A nanobody against a DUF2141 domain-containing protein

The starting design was a 118-residue nanobody, modelled against a mostly loop-built surface of a DUF2141 domain-containing protein from Flavobacteriaceae. All structures and effects here came from computational prediction, and none was confirmed by experiment. Residues are numbered sequentially along each chain, not by an antibody scheme.

Target sequence: MRNIIGLITLLATWALPAQNRLEIEVEGVEASEGEIQIALYTHEKDFLSMEGVFRADSVKASKGTTLISVEDLPAGTYALAIFHDRNSNKRLDTNWIGVPKEPLGFSNARMRTFGPPTFEDCMMHVQADARITIRLE

Starting nanobody: QVKLEESGGGLVQAGGSLRLSCAASGSTSRVEMMGWFRQAPGKEREFVADIGVRSGKTYYADSVKGRFTIYRDNYKNTVYLQMNSLKPEDTAVYYCNAKDKMLSPDYWGQGTQVTVSS

Computed backbone of the complex, before any changes:
């Protein structure tokens, strides 16, 4: 008699969302004060939006190198912006004309003389667990 | 293209209250954050409070937490700063600020004076 119970092993839910770990190594951290803030974006229209962030996270700053691990990241294309938030206000401090006062960095790109890089400049493809190194400047 | 007009400043004694208002006009559809900065004589302009236009999420400088409240009204494009338990150290020109994206130039009002006497 064939056992139908073997088809009822429903403990494995293969419908779980894709779960990738992105490890972010942040270099050039000048001081251990404050937090390293990250913003992850999935669309050009949202890039550098204050409220259109796909994922935000923070970790206490460690002088030199700070490591941030983003868990449960779906496979896809992302752009990453990072800054050192020294006063814990969770926003990039700028002077009154918009020039950044705090160190910042981007995936695959750097701040330019005439403005930030584009989403396309910063794109990274996450298909499995990954690691990226970003230097604050 | 975004114009910000502050009001509600004035002279108040320590321990008193004021409410600042900032009306935004012009091309406001892309504005994501509105808030307040202040500048005392001889000091740099400093962050006071901020609110997300879509989310309503608020942010405060440590020096004002528990005393100041930022909020928007139901009619949009106007933010308020309720300032309670005012101290002489709160004396400054208060500037309304609006921002569409990180690293874009901010929009600024002309400022309103708040003077807190002992």

The nanobody's CDR3 lay along target L48, with M102 hydrogen-bonding to it backbone to backbone, while the neighbouring L103 reached into a hydrophobic patch. CDR1 and CDR2 gathered around target S49, M50 and E51, and binder D50 formed a salt bridge with target R91. The framework also took part, resting R45 and W108 against target W96.

The first design combined M to L at position 102 with D to F at position 106, and predicted binding was stronger. In CDR3, L102 kept the backbone bond and the contacts with target L48 and M50, and added L92. Where the aspartate had only grazed target T94, the phenylalanine lay against W96, I97 and G98. Binder F37 and Y59 also picked up target W96 and R91, respectively, while binder M33 lost target E51. Better hydrophobic coverage is a plausible cause, though neither substitution can be credited alone. Both entered the parent sequence, the running best on which each new design was built.

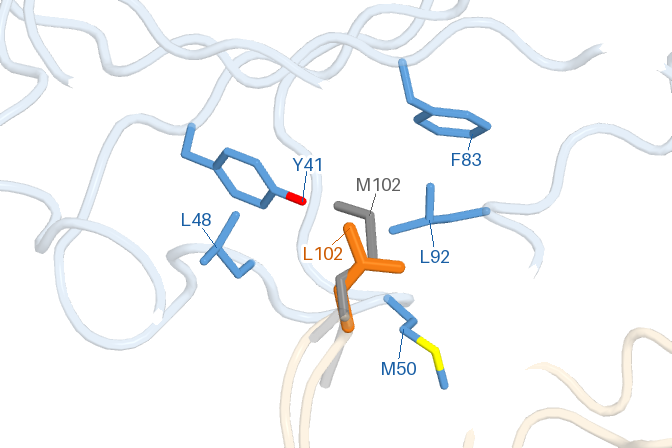
M to L at position 102, with the old side chain gray, the new one orange, and target residues including L48, M50 and L92 blue. In every panel, a dashed line is a polar contact in that particular model; the text follows the consensus of the predictions, so the two can differ.

Changing M to K at position 33, in CDR1, was expected to help, and it was kept. The lysine touched target M50 as the methionine had, but brought its positive charge near target R91, which lost contact with binder F47. These contacts do not explain the gain.

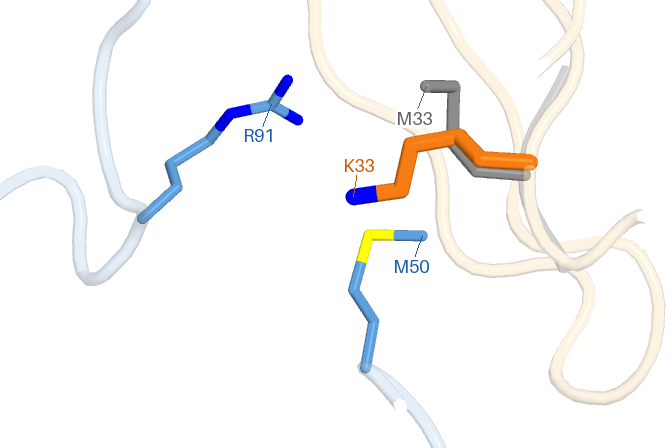
M to K at position 33, with target M50 and R91.

With K to R at position 101, predicted affinity was far lower. This CDR3 lysine had hydrogen-bonded to the backbone of target K45 and F47 while lying against L48. The arginine variant could not be placed reliably. Since the charge was unchanged, the site may suit a compact ammonium group better than a broad, flat guanidinium.

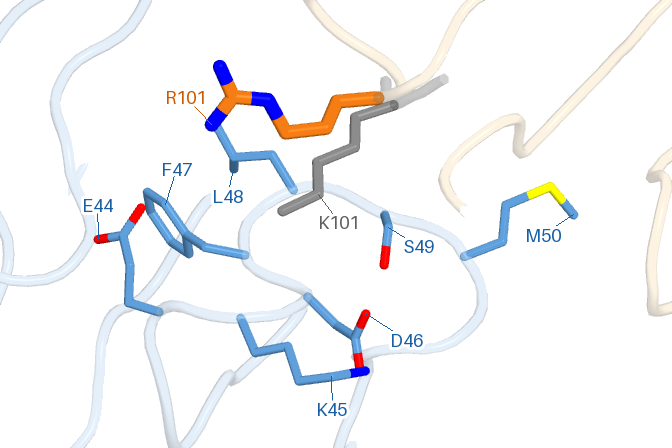
K to R at position 101, beside the target stretch from E44 to M50.

Substituting Y to S at position 59, in CDR2, was predicted to be very harmful. The tyrosine had rested against target R91, and without it no dependable binding arrangement emerged. An aromatic ring offers arginine a broad surface, which serine probably could not replace.

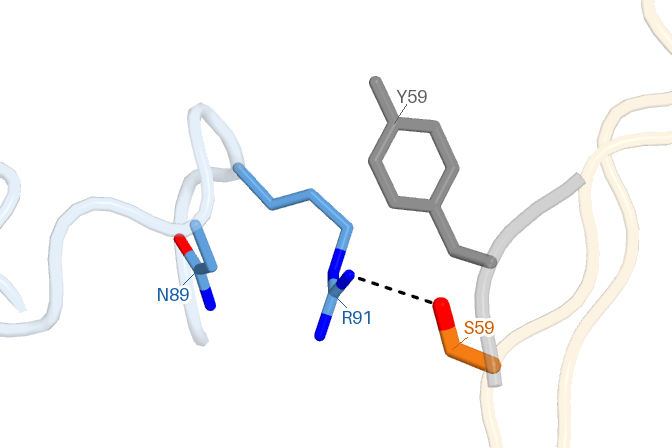
Y to S at position 59, with target N89 and R91.

The substitution L to Y at position 103 made predicted binding much weaker. The CDR3 leucine had nestled among target F106, M111 and P116, whereas the variant's position on the target was uncertain. Tyrosine's rigid ring and polar hydroxyl may fit this patch poorly.

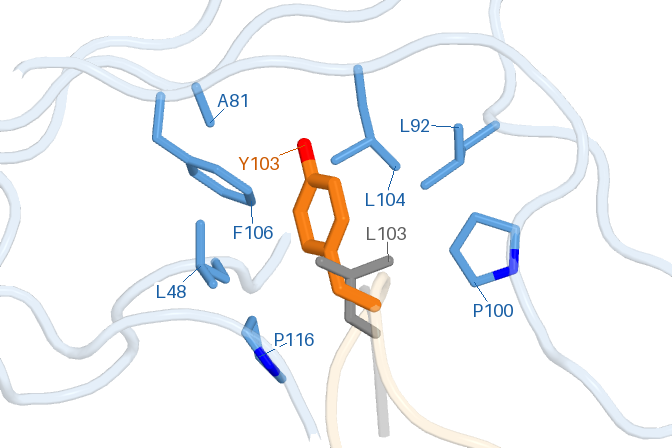
L to Y at position 103, among target residues including L92, P100, F106 and P116.

Next came G to L at position 52, which was expected to help greatly. The CDR2 glycine had scarcely reached target E51, but leucine lay against both M50 and E51. It probably filled vacant space, covering the methionine and the aliphatic part of the glutamate. L52 joined the parent sequence.

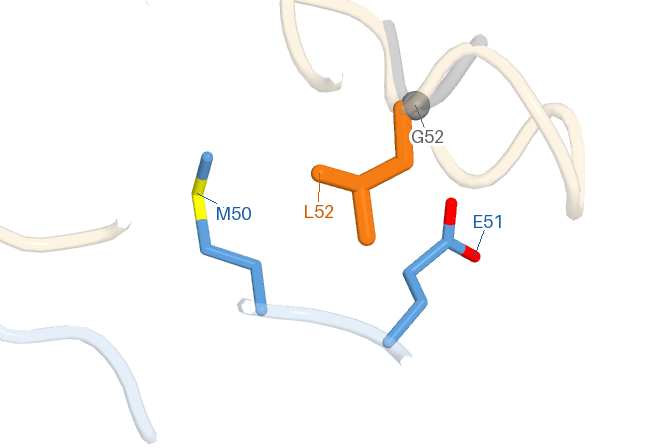
G to L at position 52, with target M50 and E51.

Predicted affinity was much lower after K to R at position 33. Like lysine, arginine touched target M50 and sat near R91. Elsewhere, binder F47 regained target R91, but binder K101 lost its bond to the target K45 backbone and binder L103 lost target L92. Charge alone cannot account for this, since lysine had improved on methionine. The bulkier end of arginine may have disturbed the seating of CDR3.

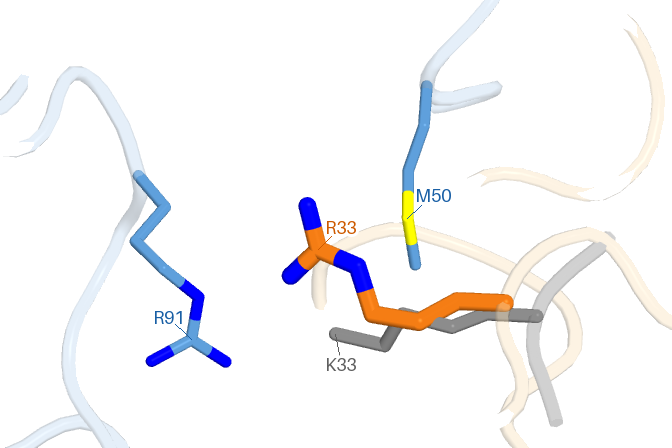
K to R at position 33, with target M50 and R91.

Changing S to D at position 55 was expected to hurt badly. The CDR2 serine had hydrogen-bonded to target E51 through both backbone and side chain, while aspartate held no lasting contact, plausibly because the carboxylates repelled each other. The nanobody shifted: its E32 lost the bond to target S49, its K33 left M50 and its L52 left E51. New contacts from binder E32 to target M50 and from binder L103 to target L48 evidently did not compensate.

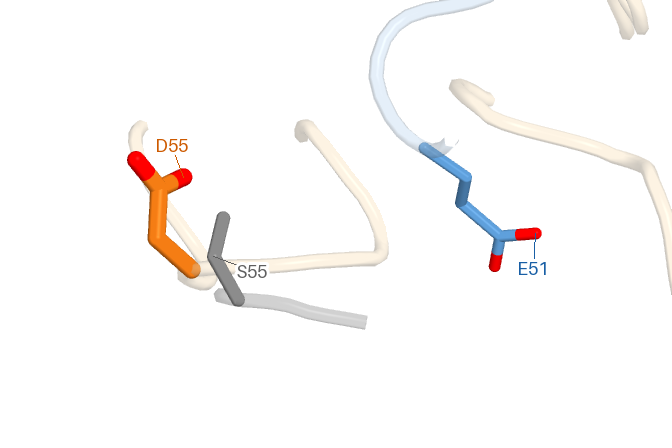
S to D at position 55, with target E51.

A design pairing D to F at position 50 with S to K at position 55 had far weaker predicted binding. It removed both the aspartate that bridged to target R91 and the serine that bonded to target E51, and no trustworthy complex was obtained. Lysine might seem a natural partner for E51, but its effect cannot be separated from that of the phenylalanine.

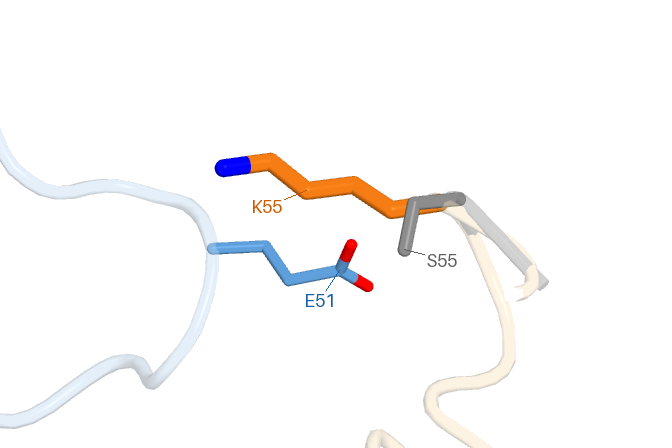
S to K at position 55, laid onto the earlier design's pose, with target E51.

Going from L to G at position 103 was predicted to be severely harmful. In the parent sequence, this leucine contacted target L92, F106, M111 and P116. The glycine variant could not be positioned with confidence, probably because it left that patch uncovered and loosened CDR3.

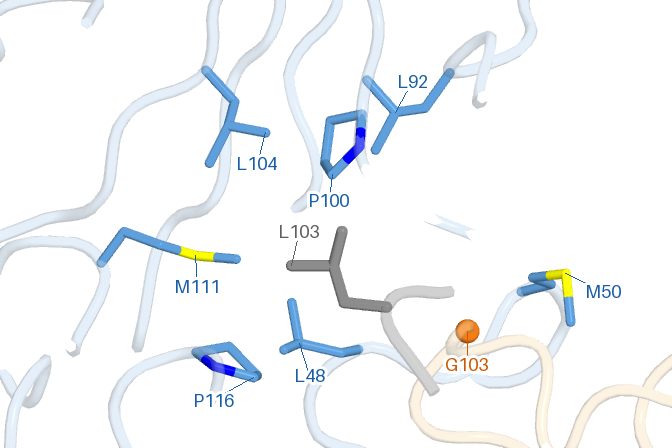
L to G at position 103, laid onto the earlier design's pose, with target residues including L92, M111 and P116.

Together, E to N at position 32 and F to T at position 106 lowered predicted affinity. In CDR1, glutamate had hydrogen-bonded to target S49 and the M50 backbone, while the shorter asparagine only brushed M50. In CDR3, threonine skimmed target I97 and G98, where phenylalanine had covered both along with W96. The bond from binder K101 to target K45 and the contact from binder L102 to target L92 also disappeared. Either substitution, or both, could have been responsible.

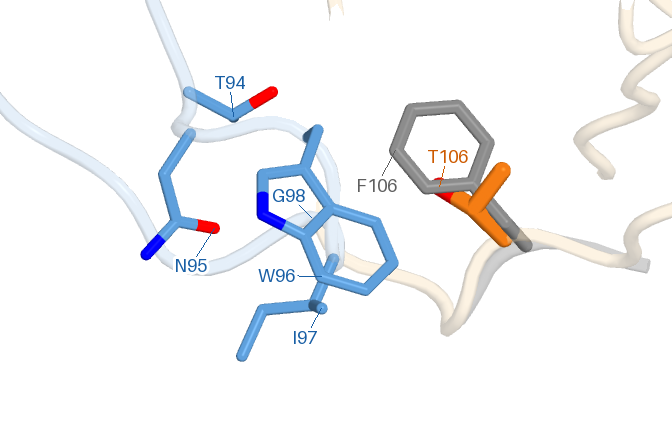
F to T at position 106, beside the target loop from T94 to G98.

The substitution V to L at position 53 was predicted to be harmless, but offered no gain and was not kept. Both residues made only glancing contact with target E51, so this CDR2 side chain probably contributed little. Binder R54 stopped resting against E51, at no evident cost.

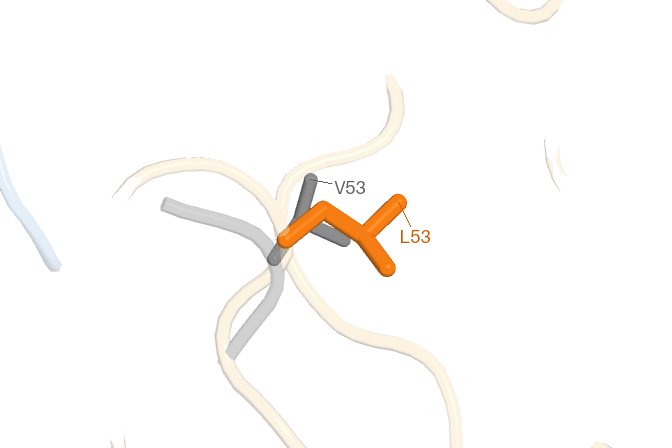
V to L at position 53, with no target residue close enough to draw.

Predicted binding was essentially unchanged by D to E at position 100, and the parent sequence stayed as it was. Either acid at this CDR3 position merely grazed target M50, so the extra methylene apparently had little to act on.

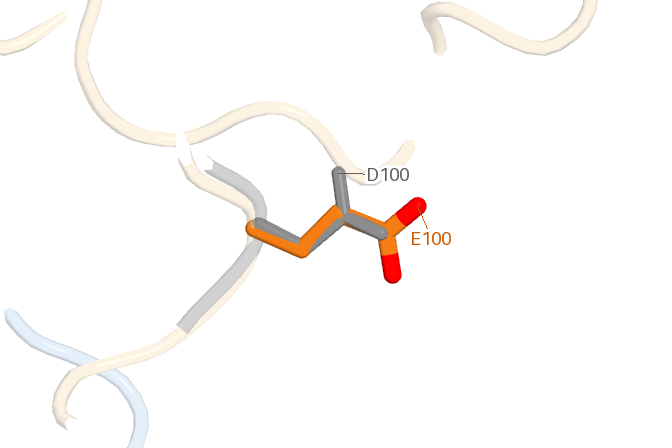
D to E at position 100, with no target residue near enough to show.

With R to V at position 54, predicted binding was much weaker. The CDR2 arginine had leaned on target E51 and bonded to it through its own backbone, and the variant found no convincing placement. Valine retains that backbone group, so the cause may be the loss of positive charge near E51, or a branched side chain altering the loop.

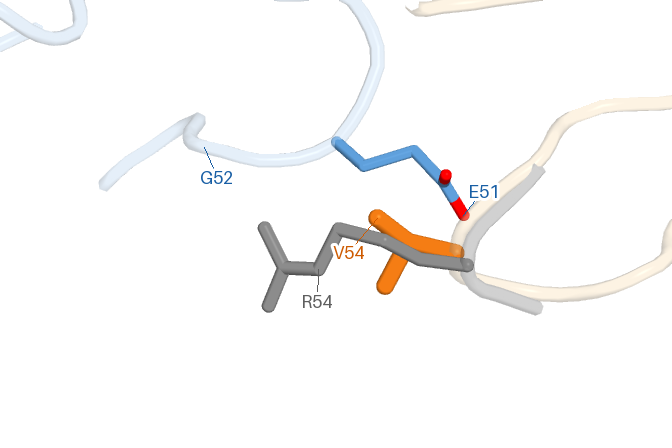
R to V at position 54, laid onto the earlier design's pose, with target E51 and G52.

Changing R to S at position 30 left predicted affinity about the same, and it was not adopted. Although the position lies in CDR1, neither residue engaged the target consistently.

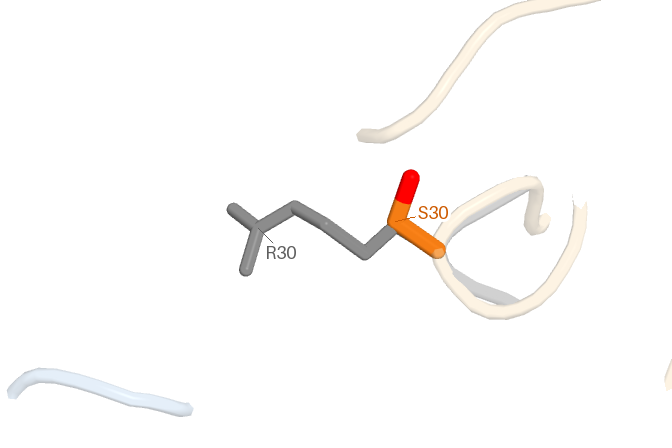
R to S at position 30, with no target residue within drawing range.

Combining R to S at position 30 with D to E at position 100 was expected neither to help nor to hurt. As in the single substitutions, position 30 had no persistent partner and position 100 only brushed target M50. The parent sequence was retained.

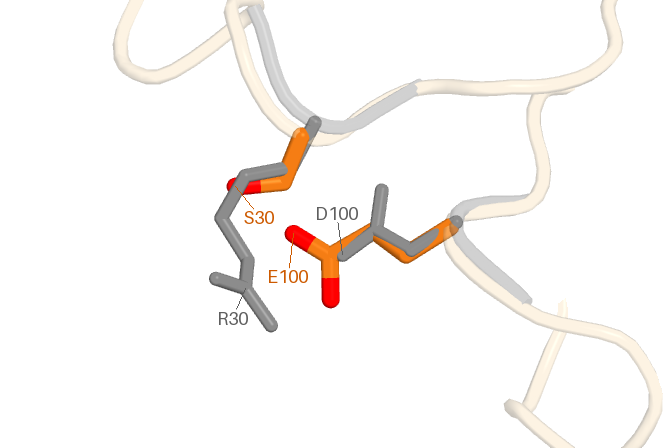
D to E at position 100 and R to S at position 30, with no target residue close enough to draw.

Reversing a charge, K to D at position 99, was predicted to be highly harmful. The CDR3 lysine had lain against target M50, and the variant's binding geometry was unresolved. Aspartate lacks the long aliphatic stem that probably made that contact, and its charge may also have mattered.

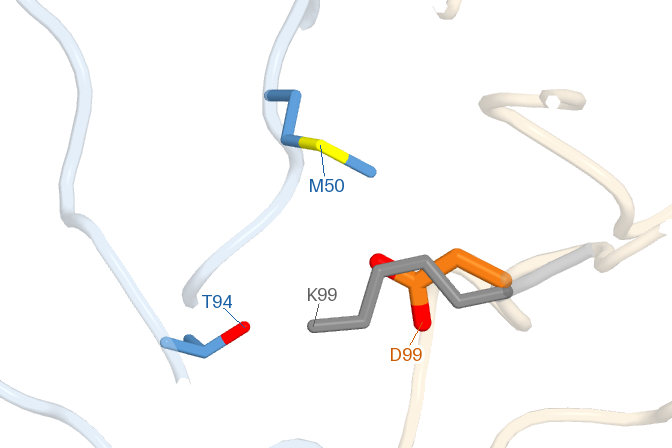
K to D at position 99, laid onto the earlier design's pose, with target M50 and T94.

For L to N at position 103, predicted affinity was far lower. Leucine had sat against target L92, F106, M111 and P116, while asparagine, similar in size but polar, gave no reliable complex. Taken with tyrosine and glycine, this suggests that the patch needs both a nonpolar side chain and a close fit.

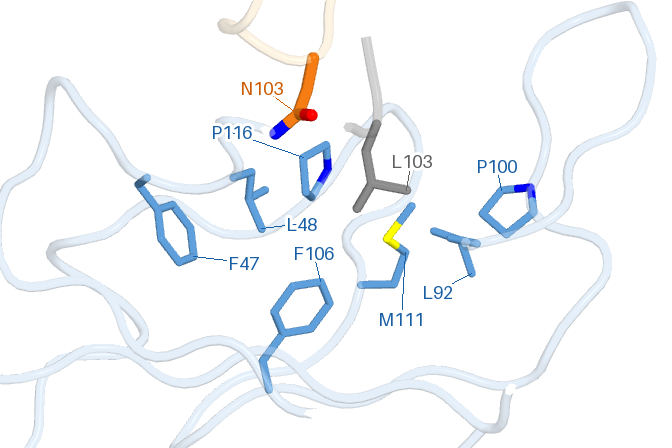
L to N at position 103, laid onto the earlier design's pose, with target residues including L92, F106, M111 and P116.

The best design overall carried M to K at position 33, G to L at position 52, M to L at position 102 and D to F at position 106. Its predicted binding was far stronger than that of the start, and its interface was modelled with moderate confidence.

Final nanobody: QVKLEESGGGLVQAGGSLRLSCAASGSTSRVEKMGWFRQAPGKEREFVADILVRSGKTYYADSVKGRFTIYRDNYKNTVYLQMNSLKPEDTAVYYCNAKDKLLSPFYWGQGTQVTVSS

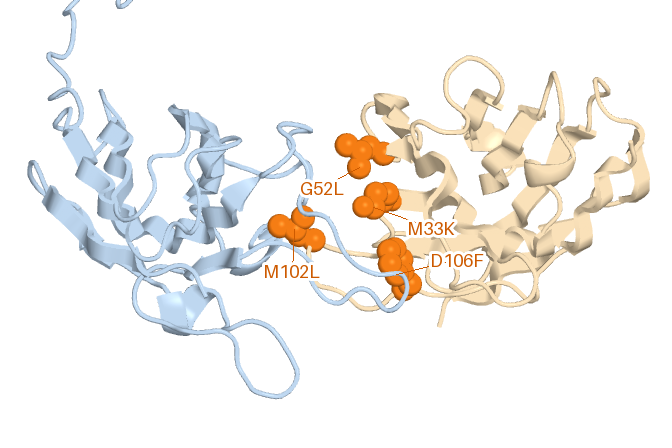
The whole final complex, with the target pale blue, the binder pale orange and the side chains that differ from the start as orange spheres.

Against this target, the predictions favored a binder that covers the nonpolar parts of the loops. That meant leucine at 52 against target M50 and E51, and leucine at 103 in the patch formed by target L92, F106, M111 and P116. Leucine at 102 by target L48 and phenylalanine at 106 by target W96 were favored as a pair. Around these, the predictions preferred binder K101 for the backbone of target K45 and F47, binder R54 and S55 for target E51, binder K33 and K99 against target M50, and binder Y59 against target R91. The binder's acids at 32 and 50 also seemed worth keeping, though neither was changed alone.

Binder positions 30, 53 and 100 tolerated the substitutions tried, without gain. The changes to avoid, by these predictions, were arginine for lysine at 33 or 101, aspartate at 55 or 99, valine at 54, serine at 59, and a bulkier, polar or absent side chain at 103.